Interviewer: One arginine stands out on the HSP18 transcriptional regulator, where acidic side chains and backbone groups of a 69-residue minibinder converge on it.

The target is: MTSDYDTVRATAAQPGTANEVLAALMLLRQLRDELSGWEPQLIEAARALGTSWADLAPALGVASRQAAERRYLRVRRTDDPGTGDERVQAERDRRAGDKAVTAWARENAAVLRVLAAQVGPHDPGVQDALGHTDAAALLGPLADAAPNLREGHPGLAGQINAIGRQTEQLRLDAQQRRTAL

The starting binder is: GMTYEDFLEKLSDFLREVYNDPEPFDEDEAVDAVSNFSDEQWDAFDAFIKENGIPDDIQDRFFDKIIRR

Modelled complex:
Amino acid sequence: MTSDYDTVRATAAQPGTANEVLAALMLLRQLRDELSGWEPQLIEAARALGTSWADLAPALGVASRQAAERRYLRVRRTDDPGTGDERVQAERDRRAGDKAVTAWARENAAVLRVLAAQVGPHDPGVQDALGHTDAAALLGPLADAAPNLREGHPGLAGQINAIGRQTEQLRLDAQQRRTAL
Amino acid sequence: GMTYEDFLEKLSDFLREVYNDPEPFDEDEAVDAVSNFSDEQWDAFDAFIKENGIPDDIQDRFFDKIIRR
């Protein structure tokens, strides 16, 4: 680090050839990337060692714990600014879909358990999932089993695929309700 | 005094207004939302903290969840 820093500093003060300036610019970019990565790491290390946000504030050049927290959130972020609202809403949309499917599975637990009991002799993953108290845990293993059931047990595969279509529609409907408001 | 659960309720109400979203935010959703605040949203959050007198220990507990995310 110190030798790279010294090279960049010296070249900025007294430029030589164009190639030397270009090399210094490449080093400068590498140093900037490393420093950017170290700041959140050092803040996290200070918190792990028991340093308060109030004590962190002067080390970060800010006036308050809230400013230190804000600085940390800024420097830990590696994605484009201005997409934060979109990311939050996308995750809430996804969770709304998951909640709708889970609720359906719990309301239809008896149907799912009967189907899983019929599939279990043919698929160890479904057999293992039968022990789970939450009926929503059956949906993944059932979907995974369907391709292998198609030739020997097309009725069972058909029932699984119908459930998959229904739960996908429930997911989409829940997500649409969020955007319609 | 204020419990952590009381804070999460107040925070959920605040976030519902920030995002114009009628559904409550649970802790994980609140952690994700605060982690993604713009400058303007952070300023509003700072005012929310001050107006509601959120104790430092509750703030620390919440931010420790952000760090672990």

What surrounds that arginine?

Designer: That is target R92, part of a mostly helical, arginine-rich surface that also carries acidic and nonpolar residues. Every structure and binding outcome here is computed, with nothing measured.

Interviewer: In the first round, should the binder substitution F25V go forward into affinity maturation?

Designer: No, it is predicted to undermine binding. F25 sits in a binder loop and rests against target R92, while the valine variant yields no reliable bound arrangement. A flat ring suits arginine's flat, charged end, which valine may be too short to reach. The starting design remains our baseline, the best so far.

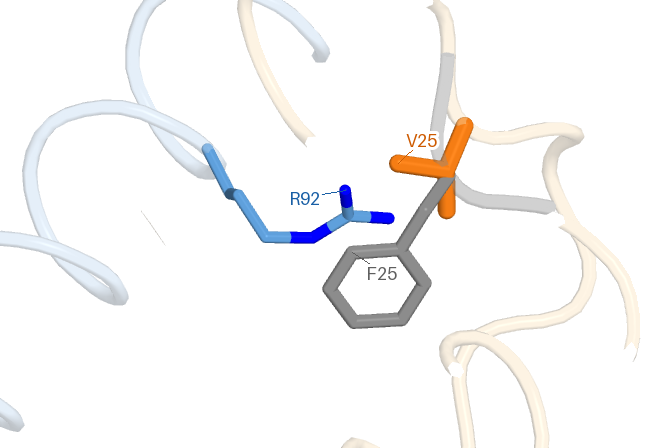
F25V beside target R92, with the old side chain gray, the new one orange and target residues blue. Each close-up shows one of several predicted models, with close polar atoms joined by dashes; the discussion ignores those that don't recur across predictions.

Interviewer: Should I expect D32F to leave binding intact, or change it?

Designer: Expect a change for the better. On binder helix 2, aspartate only grazes target V88 and E91, whereas phenylalanine lies against both and against R87. The ring probably covers the valine and the carbon stems of its charged neighbours. D32F joins the baseline.

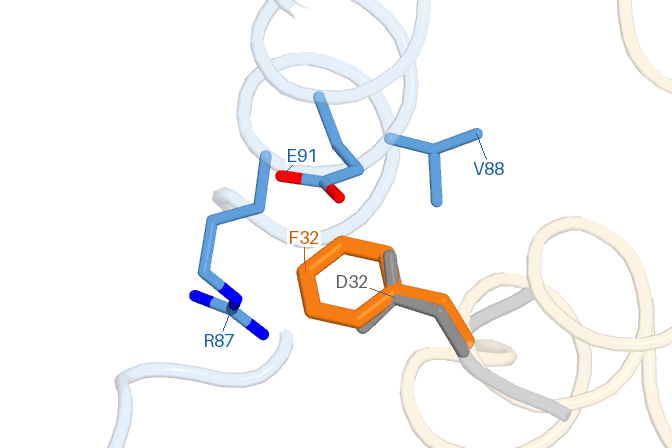
D32F with target R87, V88 and E91.

Interviewer: Does Q41R weaken the interaction?

Designer: No, the modelled interaction is essentially unaffected. This helix 3 glutamine hydrogen-bonds to target D85, and arginine makes a salt bridge there instead. Either polar partner appears to serve, so we keep Q41.

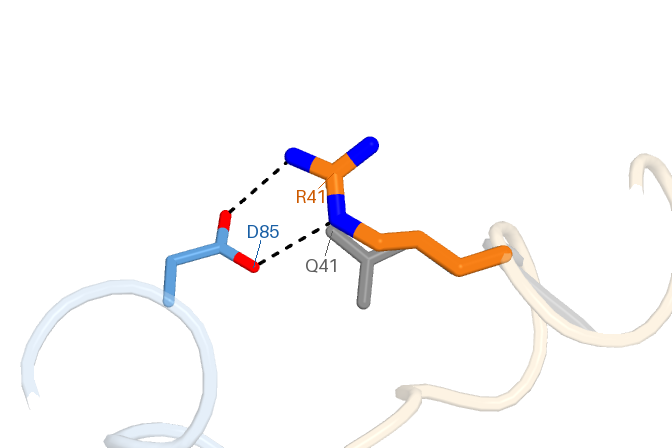
Q41R with target D85.

Interviewer: How should F25K rank against the baseline?

Designer: Far below it in predicted binding. Without the ring against target R92, the binder again has no dependable placement, so I cannot describe new contacts. Lysine would bring a positive charge near that arginine, possibly adding repulsion to the lost packing. F25 stays.

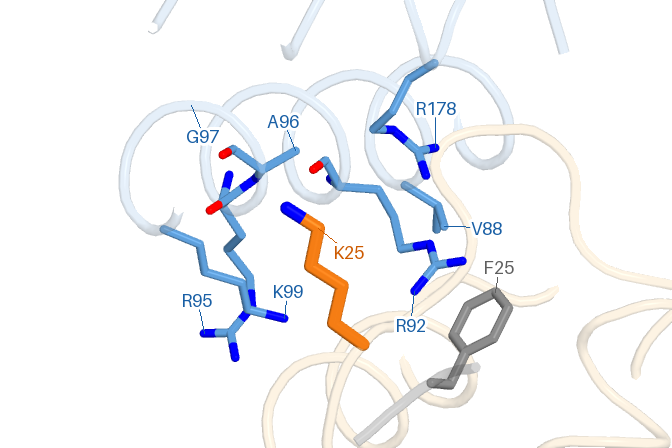
F25K laid onto the baseline's pose, with target residues including R92, R95, K99 and R178.

Interviewer: Should S35L go forward?

Designer: Yes, it is predicted to boost binding. The helix 2 serine makes a backbone hydrogen bond with target R77. Leucine instead leans on target R76, and binder N36 gains packing against target R87. Arginine's long stem can support a nonpolar side chain, which may explain the gain. The baseline now carries D32F and S35L.

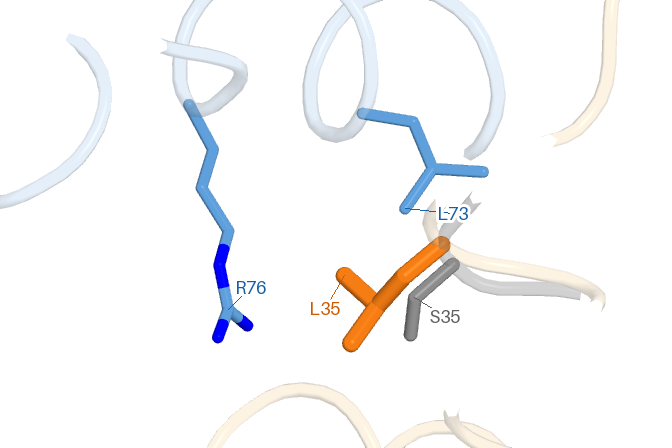
S35L with target L73 and R76.

Interviewer: Would W42D preserve binding, or change it?

Designer: Change it for the worse, by the prediction. The helix 3 tryptophan covers target E69, R70 and L73. Aspartate forms salt bridges with target R70 and R74 but gives up L73, and binder L35 moves from target R76 to L73. The new charge pairs apparently fail to repay the lost packing, so the baseline holds.

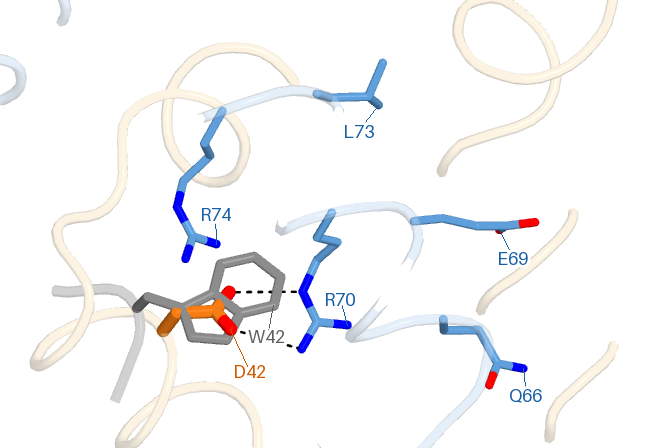
W42D with target Q66, E69, R70, L73 and R74.

Interviewer: Does F63M loosen the interaction?

Designer: No, computed binding is about the same. From helix 4, phenylalanine contacts target W53, E69 and L73. Methionine keeps those and reaches target Y72 too. A flexible nonpolar chain seems able to stand in for the ring, but without an advantage we retain F63.

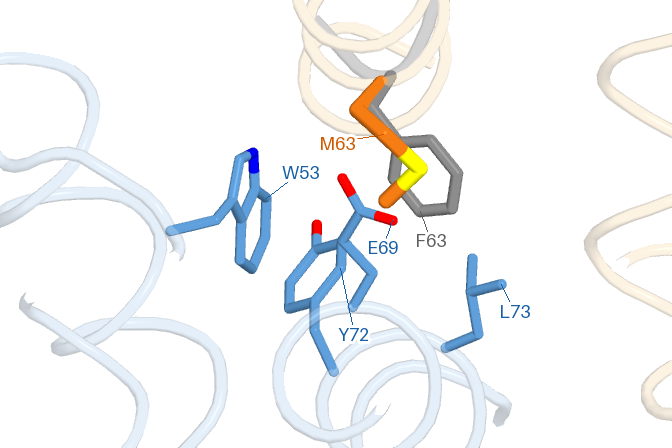
F63M with target W53, E69, Y72 and L73.

Interviewer: Where does W42I rank against the baseline?

Designer: Above it in predicted binding. Isoleucine keeps tryptophan's contacts with target R70 and L73 and exchanges E69 for R74. Binder V34 and F45 now also reach target L73. Binder D39 switches its salt bridge from target R70 to R77, and binder D43 loses its own to R70. My inference is that a smaller, still nonpolar residue lets its neighbours close around the target leucine. W42I enters the baseline.

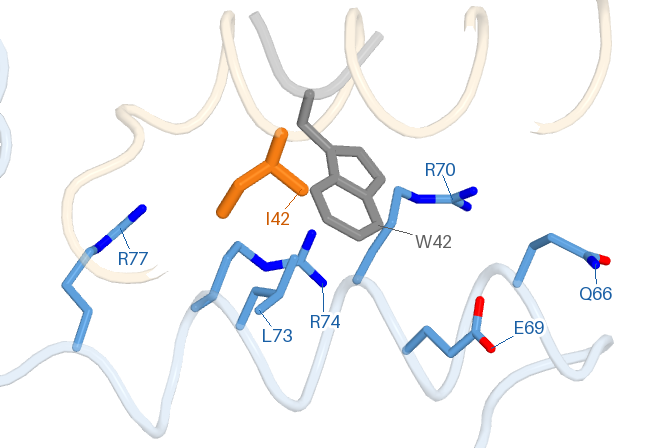
W42I with target residues including R70, L73, R74 and R77.

Interviewer: Does D46E belong in affinity maturation?

Designer: It is optional, as predicted binding seems unaffected. The helix 3 aspartate forms a salt bridge with target R70. The longer glutamate touches target Q66, E69 and R70, but loses that bridge and approaches E69's negative charge. Binder D43 regains its bridge to R70, perhaps compensating. We keep D46.

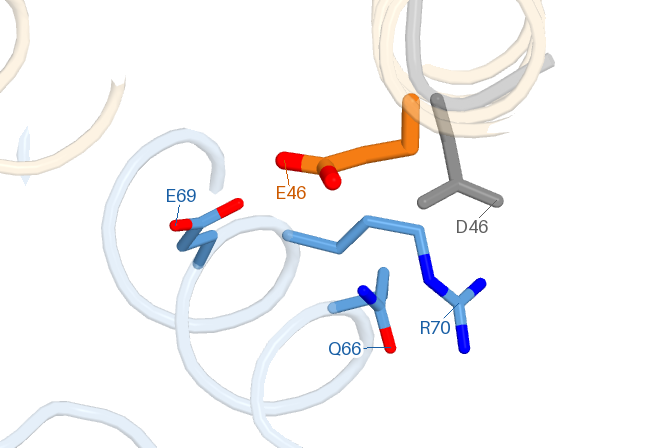
D46E with target Q66, E69 and R70.

Interviewer: Should I expect Y19W to alter binding in this round?

Designer: Expect it to leave binding intact. The helix 1 tyrosine sits against target D85 and V88. Tryptophan does likewise and adds a hydrogen bond to D85. Either ring seems to supply the packing, and the extra bond brings no evident benefit, so Y19 remains.

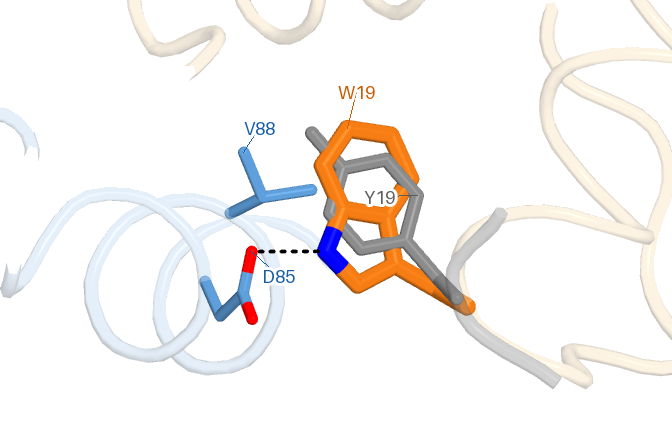
Y19W with target D85 and V88.

Interviewer: Does D46Q weaken the interaction?

Designer: No, it is essentially unchanged in the prediction. Glutamine gives up the salt bridge with target R70 and only brushes that residue and Q66. Binder D43 again pairs with R70, which may make the charge at position 46 dispensable. The baseline stands.

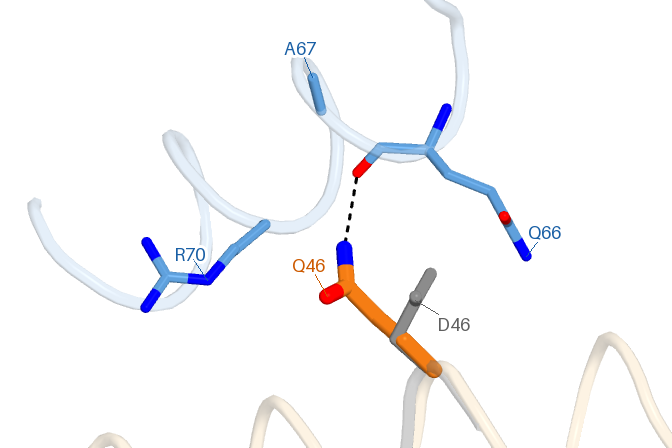
D46Q with target Q66, A67 and R70.

Interviewer: How would you rank L35V?

Designer: Level with the baseline in modelled binding. Valine rests on target R76 as leucine does, and binder I66 picks up contact with that arginine as well. The position seems content with either aliphatic side chain, and we keep L35.

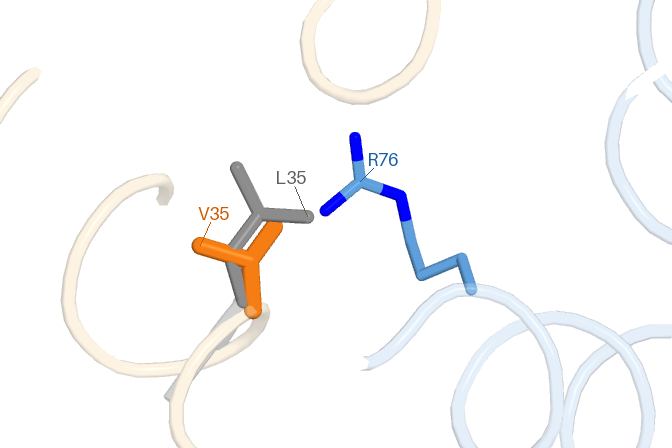
L35V with target R76.

Interviewer: Should D46Y be taken forward?

Designer: It is optional, with no clear effect on predicted binding. Tyrosine replaces the salt bridge to target R70 with packing on Q66 and R70 and a hydrogen bond to E69. Binder D43 pairs with R70, while binder I42 loses touch with target R70 and R74. These gains and losses may cancel, and D46 stays.

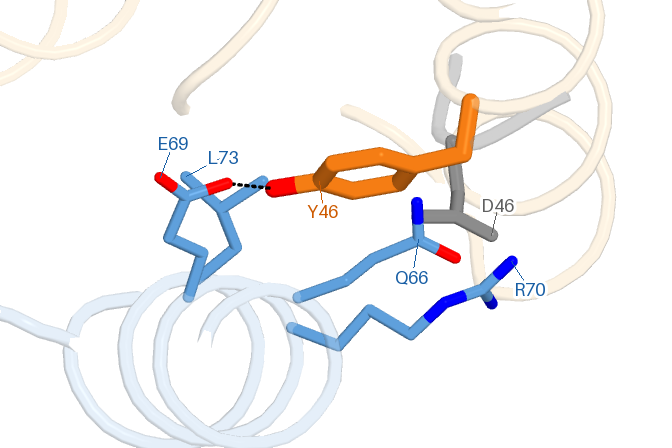
D46Y with target Q66, E69, R70 and L73.

Interviewer: Will F63Y leave binding intact, or change it?

Designer: It is predicted to leave it intact. Both rings nestle against target W53, E69, Y72 and L73. The added hydroxyl seems tolerated without contributing anything, so the baseline keeps phenylalanine.

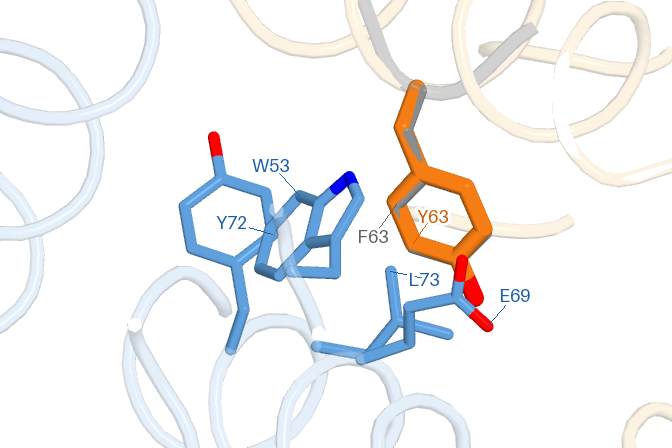
F63Y with target W53, E69, Y72 and L73.

Interviewer: Is the interaction any weaker with P24E?

Designer: No, its computed strength is about the same. Proline and glutamate both hydrogen-bond to target R92 through the binder loop's backbone. The new acid gains no salt bridge, which suggests that the side chain matters little here. P24 is retained.

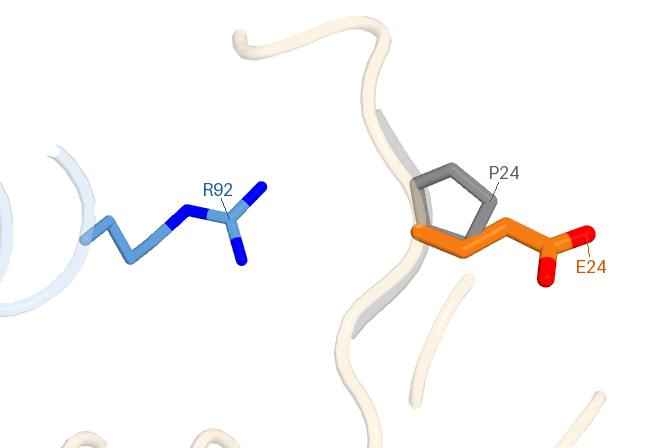
P24E with target R92.

Interviewer: Where does I42E stand against the baseline?

Designer: Far below it in predicted binding. Isoleucine lies against target R70, L73 and R74. Glutamate bridges to R70 and still touches R74, but leaves L73. The binder shifts, with its V34 losing target L73 and its L35 losing target R76. As with aspartate, a charge here probably disrupts the nonpolar patch despite finding an arginine partner. I42 stays.

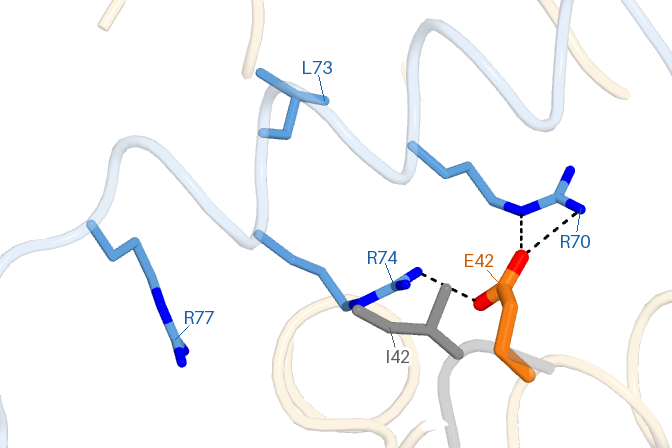
I42E with target R70, L73, R74 and R77.

Interviewer: Which design ranks highest overall?

Designer: The one carrying D32F, S35L and W42I. Its predicted binding is far better than the starting design's, and its interface is modelled with confidence.

Its sequence is: GMTYEDFLEKLSDFLREVYNDPEPFDEDEAVFAVLNFSDEQIDAFDAFIKENGIPDDIQDRFFDKIIRR

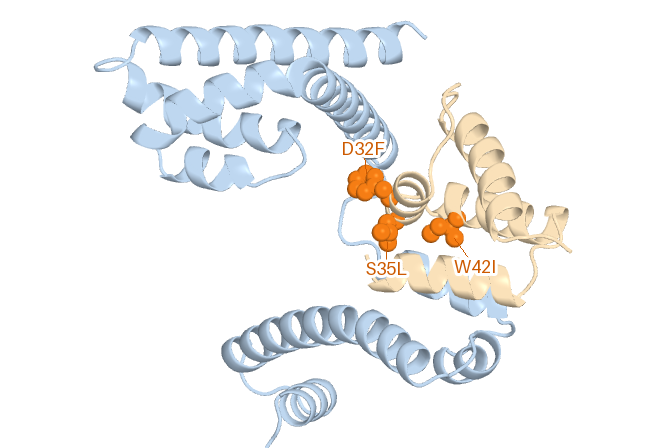
The whole final complex, with the target pale blue, the binder pale orange and side chains that differ from the start as orange spheres.

Interviewer: What does this target want from a binder?

Designer: The predictions favor nonpolar packing amid its charges. On the binder, that means phenylalanine at 25 against target R92, phenylalanine at 32 over target R87, V88 and E91, leucine or valine at 35 against target R76, and a compact nonpolar residue such as isoleucine at 42 against target L73.

Around these, binder D21, E23, D26 and E29 pair with target R92, R95 or R178, and binder D56, D60 and D64 with target R47 or R65, though no round tests those acids. Binder position 63 accepts phenylalanine, tyrosine or methionine, 19 accepts tyrosine or tryptophan, and 24, 41 and 46 tolerate the substitutions tried without gain.

The predictions argue against trading the ring at binder position 25 for a small or positive side chain, and against an acid at 42, even with target arginines close enough to pair with it.